A binder for this site had to cover a largely nonpolar surface of leucine, valine and aromatic side chains while accommodating the charged and polar groups among them. The surface belonged to an ArnR1-like winged helix-turn-helix domain-containing protein from Methanomicrobia. All structures and binding effects described here were predicted by computation, and none was measured in a laboratory.

The target sequence, possibly a single domain of the protein, was: MNTEGMPLWKGTLDIPPKIGDDTKKMKRGVSTRSRWEIIQDILDVIVTTENRAKKTRIMKMAYLDWKNFQRHFGFLIDSGFIVEIDDPSEGTVYGLTRRGKELRSKLKDLELVVSV

The starting design, a minibinder of 78 residues, was: DDFDKENLKFIFRLVSLADMVSKLKKAGVDKRSRRRVMRALRKAIRAVLKGDLSPEELKKKVKDVERKVKKALWKKSQ

A model of the two together, with the target as the first chain:
Amino acid sequence: MNTEGMPLWKGTLDIPPKIGDDTKKMKRGVSTRSRWEIIQDILDVIVTTENRAKKTRIMKMAYLDWKNFQRHFGFLIDSGFIVEIDDPSEGTVYGLTRRGKELRSKLKDLELVVSV
Amino acid sequence: DDFDKENLKFIFRLVSLADMVSKLKKAGVDKRSRRRVMRALRKAIRAVLKGDLSPEELKKKVKDVERKVKKALWKKSQ
């Protein structure tokens, strides 16, 4: 543990070698994404896991180290976009609130505007 | 934190502006004005989503889009 009391998750977010080189950073290193791209990835992971995702799955599939994950995930919970759900069969899972689904939709709307 | 909340405000405002821009054709705004506004809108959206500008700089870009939308609507009403 460093003095911040947080483990670092670097290295777990390496881009797979499907194109090899340049697109790997664009698809998926934490260091290549803006804040809102990271937030969009977190929201997408939750929705694509039926709005019931374990915290570790969200971090892994969004390619985040622990420090960045805690920052963005904490912001999303504190702002009311993500809610914790106690599932009798799966334990603690997370889903998007109505406001979180709206945020995701708004971000996707903006991405569509700039993709043309 | 406060920086993130400011960025959220600009995200939601830009979505509102994008919605207004999508309706300019039905409102009778000419194609050249719509393209000019759309270009300004896209520049502002890219800046916000990239997240590397200060809140003050983002505010200026969002206000520029607002002004252009209002001007386009005013022009068609003439």

The binder met the target with two helices. Its first lay against the target's Arg35, Trp36, Phe75, Phe81, Lys106, Leu107 and Leu110, and its second mainly against the stretch from Leu110 to Val116. Each candidate was made from the working design, meaning the best design up to that point, and was compared with it.

The first candidate changed binder Asn7 to Trp and Val15 to Leu, both in the first helix. Asn7 had rested on target Trp36, and Val15 on target Lys106 and Leu110. The pair was predicted to be strongly deleterious and was dropped. No reliable bound arrangement emerged. Both mutations added bulk, so crowding was a plausible cause, but neither could be blamed individually.

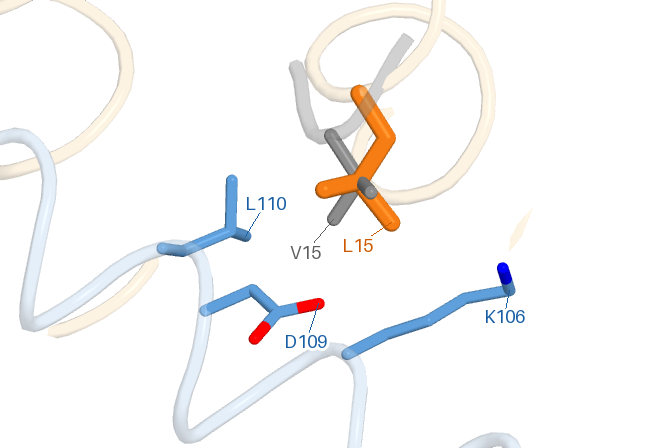
Binder Val15 to Leu beside target Lys106, Asp109 and Leu110, with the old side chain gray, the new one orange and target residues blue. Throughout, dashed lines are the polar contacts of just the one model drawn; only those that persist from model to model count as bonds in the text.

Next came Ala18 to Trp in the binder's first helix and Lys50 to Leu in its second. The original residues had only grazed target Val113 and Ser34, respectively. Together the mutations were expected to reduce affinity greatly, and neither was kept. Trp18 lay against target Val113 and Leu50 against target Glu37, added contacts that did not explain the loss.

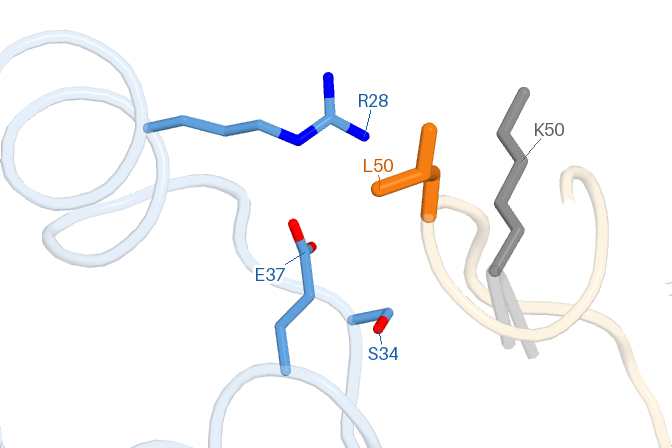
Binder Lys50 to Leu, with target Arg28, Ser34 and Glu37.

Another candidate paired Asn7 to Leu with Arg46 to Lys. Asn7 had touched target Trp36, while Arg46, in the second helix, had leaned on target Val114 and hydrogen-bonded to its backbone. Predicted to be harmful, the pair was discarded. Leu7 touched target Arg35 as well as Trp36, but Lys46 lacked the hydrogen bond, and binder Leu49 lost contact with target Glu111. The shorter lysine may have been unable to reach the backbone as arginine did, although its effect was not isolated.

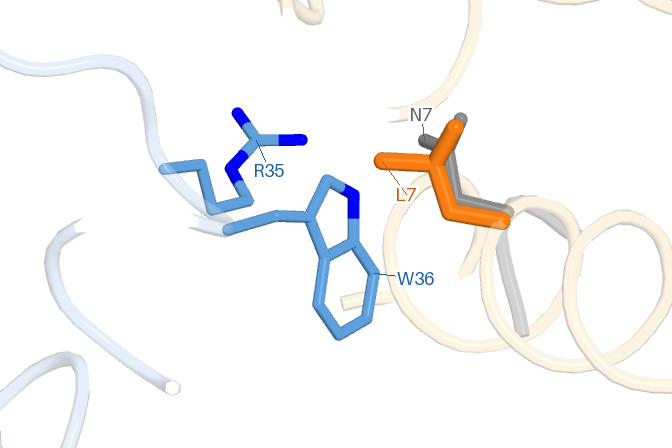
Binder Asn7 to Leu, with target Arg35 and Trp36.

Val15 to Ala trimmed a first-helix side chain that had sat against target Lys106 and Leu110. This mutation was expected to enhance affinity greatly, and the candidate became the working design. Ala15 touched only Lys106, but binder Phe12 now reached target Glu102 and binder Leu14 reached target Leu110. Removing two methyl groups probably let the helix settle more snugly, so that a contact given up at one position was repaid by its neighbors.

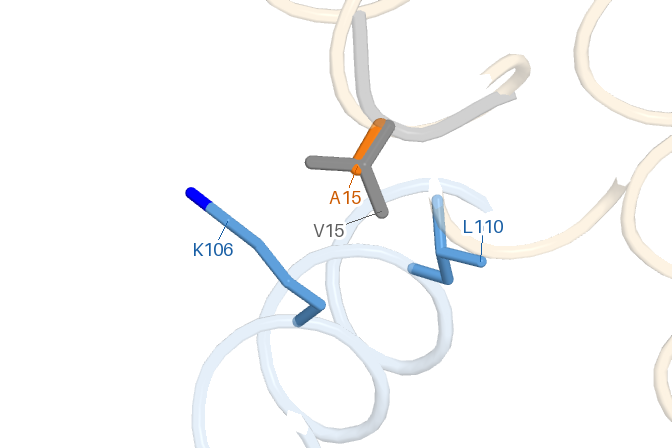
Binder Val15 to Ala, with target Lys106 and Leu110.

In the second helix, Ile45 to Tyr replaced a residue nestled among target Leu110, Val113 and Val114. The change was predicted to be very harmful, so isoleucine stayed. Tyr45 kept Leu110 and Val114 but lost Val113. Nearby contacts were reshuffled, with binder Ile11 leaving target Leu110 and binder Arg42 losing its hydrogen bond to the backbone of target Val113. The long aromatic side chain likely fitted poorly in a space suited to a compact one.

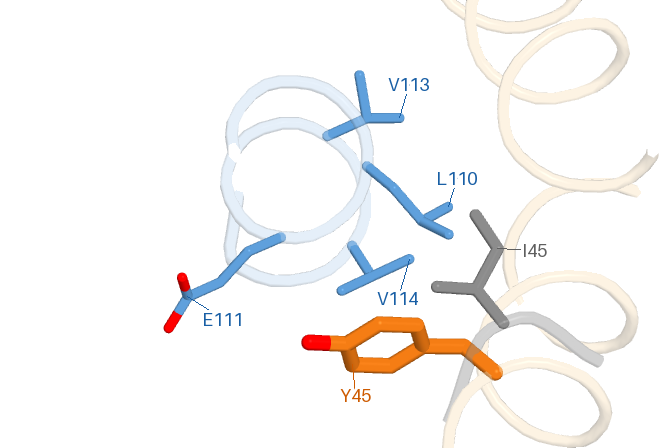
Binder Ile45 to Tyr, with target Leu110, Glu111, Val113 and Val114.

One helical turn along, Leu49 to Phe altered a residue that had touched target Leu110 and made a backbone hydrogen bond to target Ser34. It was predicted to be neutral and was not adopted. Phe49 lacked that bond but contacted target Trp36, Leu107 and Leu110. Broader nonpolar contact may have offset the lost polar interaction.

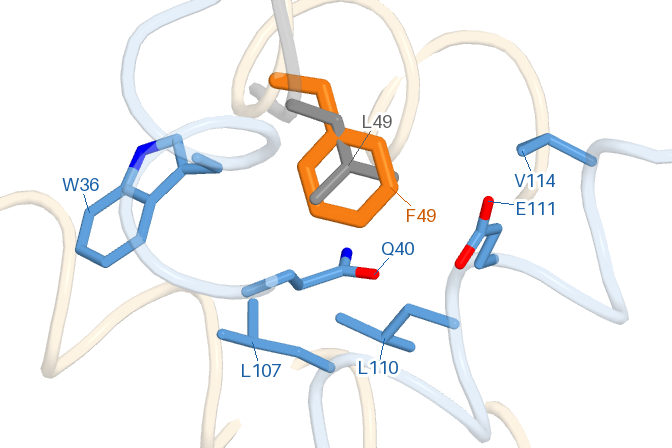
Binder Leu49 to Phe, with target Trp36, Gln40, Leu107, Leu110, Glu111 and Val114.

Lys5 to Arg exchanged one positive side chain for another in the first helix, where lysine had only brushed target Phe75. Affinity was expected to stay about the same, and the working design was unchanged. Arg5 made only glancing contact with target Phe75 and Ser79, presumably too little to matter in this candidate.

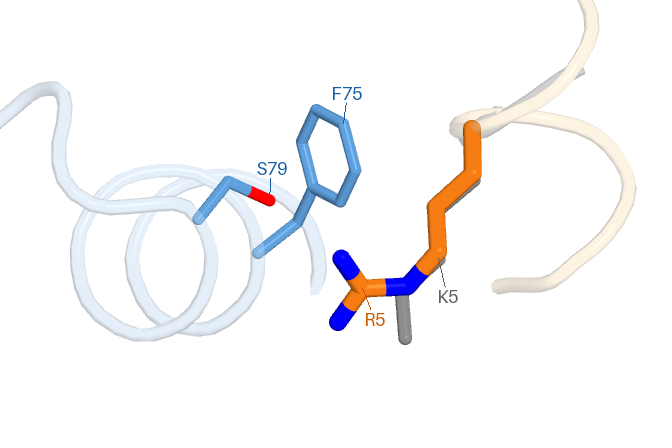
Binder Lys5 to Arg, with target Phe75 and Ser79.

The mutation Met38 to Phe concerned a second-helix residue that had scarcely reached target Val113. It was predicted to be harmless but offered no advantage, so it was left out. The ring did make firmer contact with Val113, which suggested that extra packing at this edge of the interface was worth little.

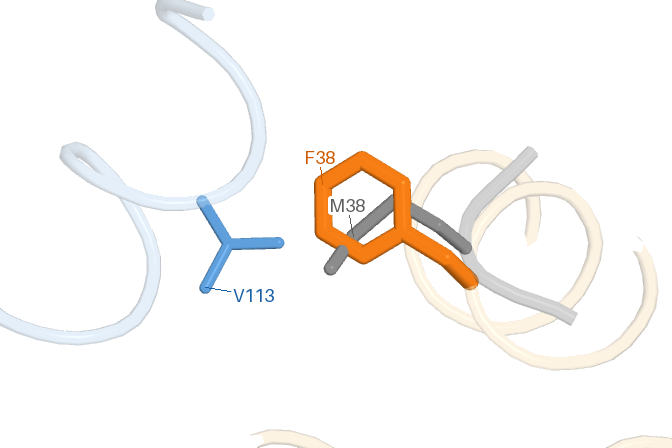
Binder Met38 to Phe, with target Val113.

Arg42 to Gln removed a charge from the second helix. The arginine had lain across target Val113 and Val114 and hydrogen-bonded to the backbones of target Val113 and Val116. The prediction was neutral, and arginine remained. Gln42 preserved the packing and the bond to Val113, losing the one to Val116. Neither the charge nor that bond seemed essential.

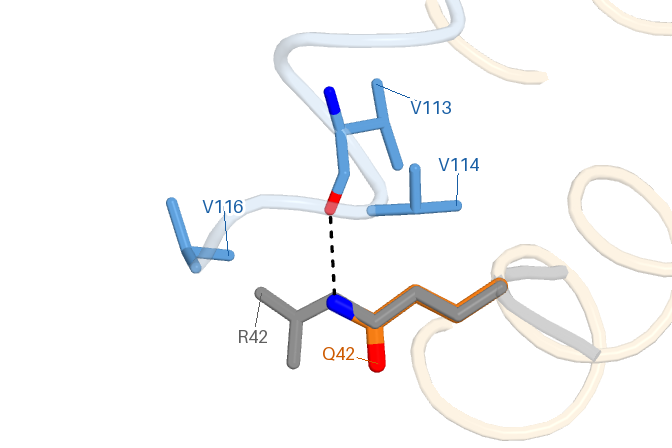
Binder Arg42 to Gln, with target Val113, Val114 and Val116.

Two second-helix mutations followed, Arg46 to Glu and Val48 to Asn. Arg46 had held target Val114 through packing and a bond to its backbone, whereas Val48 had merely skimmed target Trp36. The candidate was expected to reduce affinity and was set aside. The binder shifted on the target, Glu46 touched Val114 without the hydrogen bond, and Asn48 remained marginal. A charged glutamate cannot donate a hydrogen bond to a backbone carbonyl, but asparagine is also a poor helix former, so either mutation could have contributed.

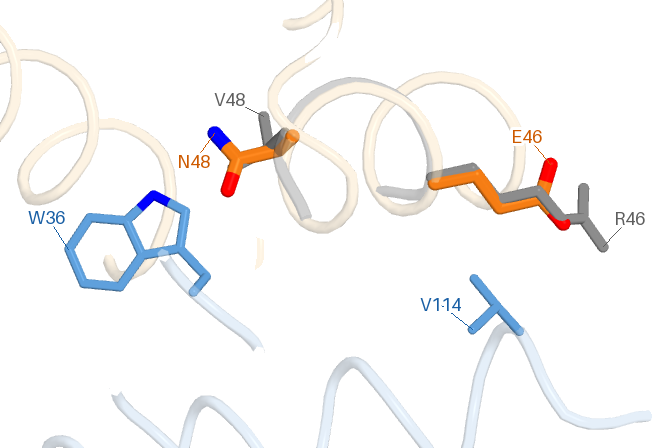
Binder Arg46 to Glu and Val48 to Asn, with target Trp36 and Val114 and the old binder laid onto the new pose.

Back in the first helix, Ile11 to Leu was combined with Phe12 to Met. Ile11 had contacted target Trp36, Leu107 and Leu110, and Phe12 had covered target Glu102, Leu103 and Lys106. This combination was predicted to be deleterious and went no further. Leu11 retained the same partners, but Met12 kept only Lys106. Binder Asn7, Leu8 and Leu14 also lost contacts, although binder Asp52 gained a hydrogen bond to the backbone of target Arg35. Losing the broad ring, altering the branching at position 11, or both may have loosened the helix's fit.

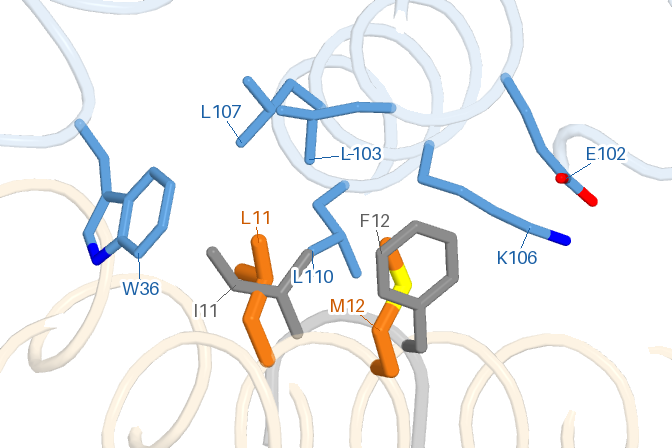
Binder Ile11 to Leu and Phe12 to Met, with target Trp36, Glu102, Leu103, Lys106, Leu107 and Leu110.

Leu49 to Ile revisited the binder residue that touched target Leu110 and made a backbone bond to target Ser34. No real change in affinity was expected, and leucine was retained. Ile49 kept the bond and contacted target Glu37 in place of Leu110. Taken with the phenylalanine result, this suggested a position tolerant of different nonpolar shapes.

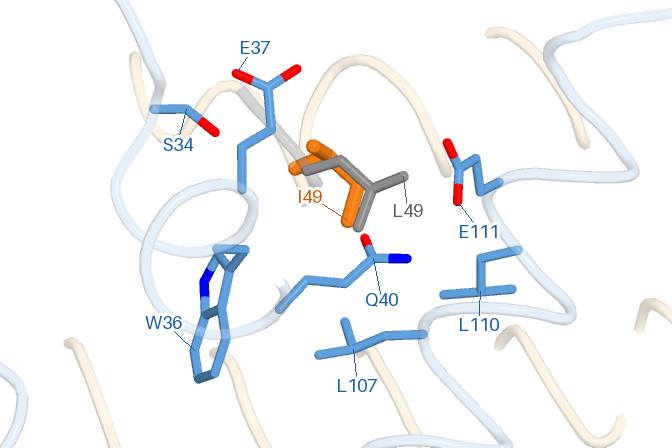
Binder Leu49 to Ile, with target Ser34, Trp36, Glu37, Gln40, Leu107, Leu110 and Glu111.

Lys5 to Arg then returned alongside Lys50 to Tyr. The two lysines had made only faint contact with target Phe75 and Ser34, respectively. The pair was predicted to be beneficial, and both mutations joined Ala15 in the working design. Arg5 hydrogen-bonded to target Ser79, Tyr50 lay against target Glu37, and binder Leu49 gained contact with target Trp36. The new side chains may have secured the polar margins of the site. Since Arg5 alone had been neutral, the gain probably required Tyr50, either by itself or in cooperation with Arg5.

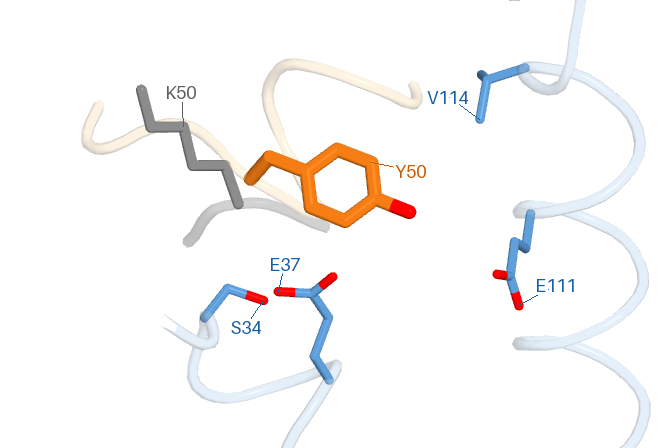
Binder Lys50 to Tyr, with target Ser34, Glu37, Glu111 and Val114.

The next candidate carried Arg42 to Val and Ile45 to Thr. Arg42 had packed against target Val113 and Val114 and bonded to both backbones, while Ile45 had touched those valines and target Leu110. The mutations were predicted to be neutral together and were not carried forward. Val42 kept only the packing on Val113, Thr45 retained all of isoleucine's partners, and binder Leu49 regained target Leu110. Threonine branches at the beta carbon as isoleucine does, which may have preserved the fit despite its hydroxyl group.

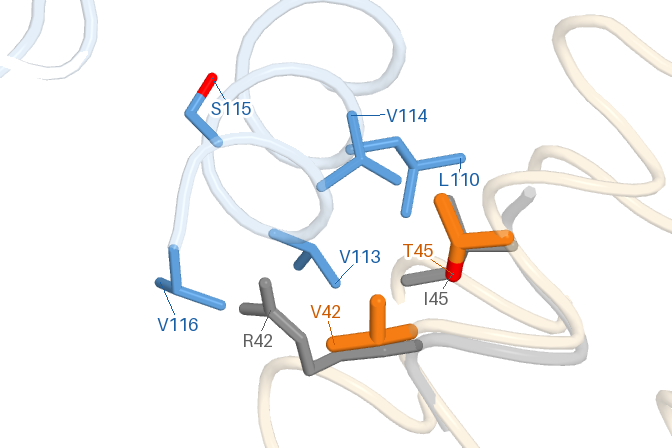
Binder Ile45 to Thr and Arg42 to Val, with target Leu110, Val113, Val114, Ser115 and Val116.

Leu41 to Pro changed a second-helix residue that had rested on target Val113. A large reduction in affinity was expected, and the mutation was rejected. Pro41 made no consistent target contact, and binder Leu49 traded target Trp36 for Leu110. Proline lacks the amide hydrogen needed for helical hydrogen bonding, so it likely distorted the helix as well as removing a contact.

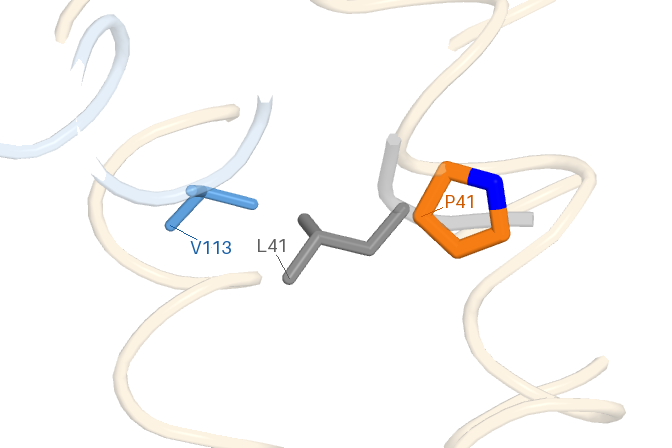
Binder Leu41 to Pro, with target Val113.

Leu8 to Trp and Ile11 to Met were tried together in the first helix. Leu8 had sat among target Trp36, Phe81 and Leu103, and Ile11 among target Trp36, Leu107 and Leu110. This candidate was predicted to be highly deleterious and was not kept. Trp8 touched target Phe75 and Phe81 but neither Trp36 nor Leu103, and Met11 lost Leu110. Binder Asn7 and Leu49 also parted from Trp36. The bulky indole may have disrupted packing around that target residue, though methionine's share could not be separated.

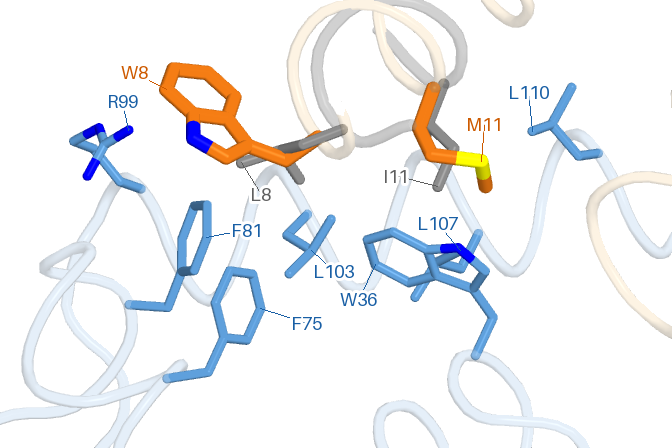
Binder Leu8 to Trp and Ile11 to Met, with target Trp36, Phe75, Phe81, Arg99, Leu103, Leu107 and Leu110.

Ile11 to Ala and Ile45 to Arg involved both helices. The isoleucines had shared target Leu110, with Ile11 also touching target Trp36 and Leu107, and Ile45 target Val113 and Val114. The pair was expected to reduce affinity sharply and was abandoned. The binder could not be placed with confidence, leaving no new contacts to interpret. A cavity at position 11 and a long, charged side chain at position 45 were both plausible causes.

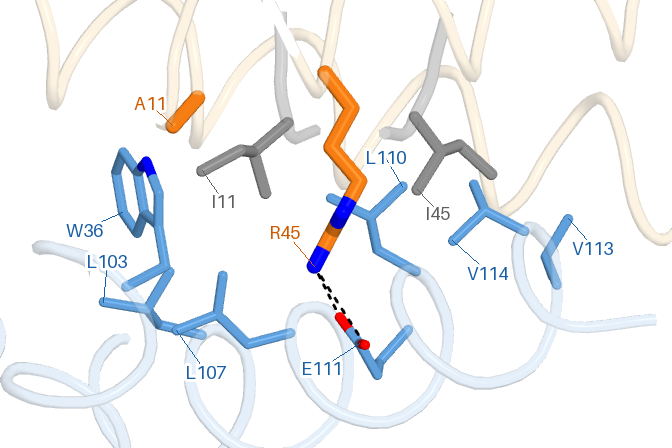
Binder Ile45 to Arg and Ile11 to Ala, with target Trp36, Leu103, Leu107, Leu110, Glu111, Val113 and Val114.

Ile45 to Gln was paired with Tyr50 to Phe. Ile45 had contacted target Leu110, Val113 and Val114, and Tyr50 had lain on target Glu37. The prediction was that these mutations would be very harmful, so the working design stood. Again, no dependable complex was obtained. Flexible, polar glutamine may have been a poor match for the nonpolar patch, but an effect of removing the tyrosine hydroxyl could not be excluded.

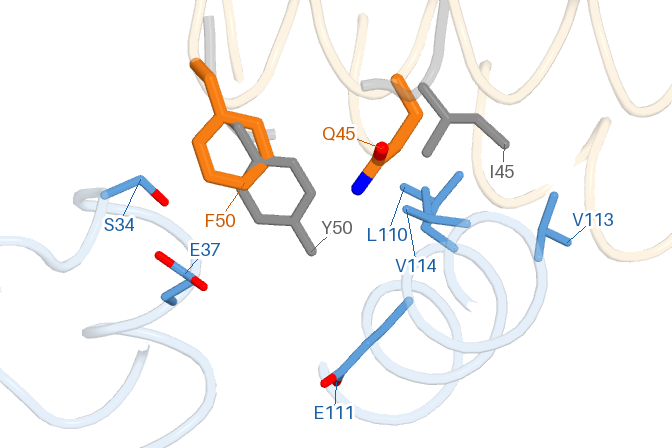
Binder Ile45 to Gln and Tyr50 to Phe, with target Ser34, Glu37, Leu110, Glu111, Val113 and Val114.

The best design overall therefore carried Lys5 to Arg, Val15 to Ala and Lys50 to Tyr. Together these mutations were expected to enhance affinity greatly over the start, and the interface was modelled with confidence.

Its sequence was: DDFDRENLKFIFRLASLADMVSKLKKAGVDKRSRRRVMRALRKAIRAVLYGDLSPEELKKKVKDVERKVKKALWKKSQ

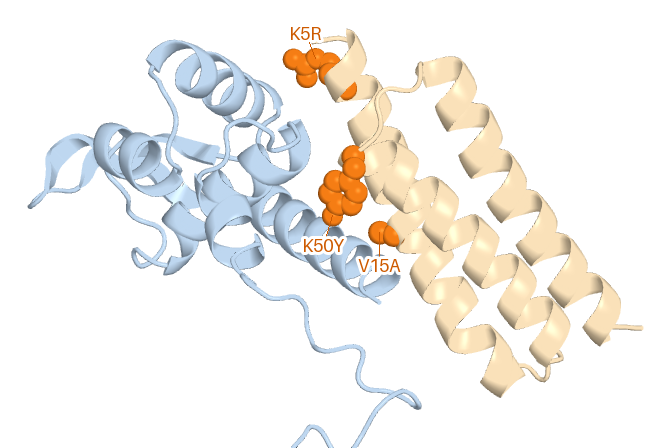
The whole final complex, with the target pale blue, the binder pale orange and the changed side chains Arg5, Ala15 and Tyr50 as orange spheres.

For this target, the predictions favored a closely fitted nonpolar core. In the binder's first helix, that meant branched aliphatic Leu8 and Ile11 against target Trp36 and nearby leucines, aromatic Phe12 across target Glu102, Leu103 and Lys106, and a small residue at position 15. In the second helix, it meant a compact, beta-branched residue at position 45 against target Leu110, Val113 and Val114, supported by a helix-compatible Leu41. At the margins, the predictions favored binder Arg46 bonding to the backbone of target Val114, and binder Arg5 and Tyr50 together reaching target Ser79 and Glu37. The preferences at positions 8, 11, 12, 46 and 50 rested on paired mutations and were correspondingly less certain.

Binder positions 38, 42 and 49 accepted the replacements tried without predicted gain. The changes to avoid, judging by the predictions, were proline at position 41, a bulky ring at position 45, and probably long polar side chains there or extra bulk along the contact face of the first helix.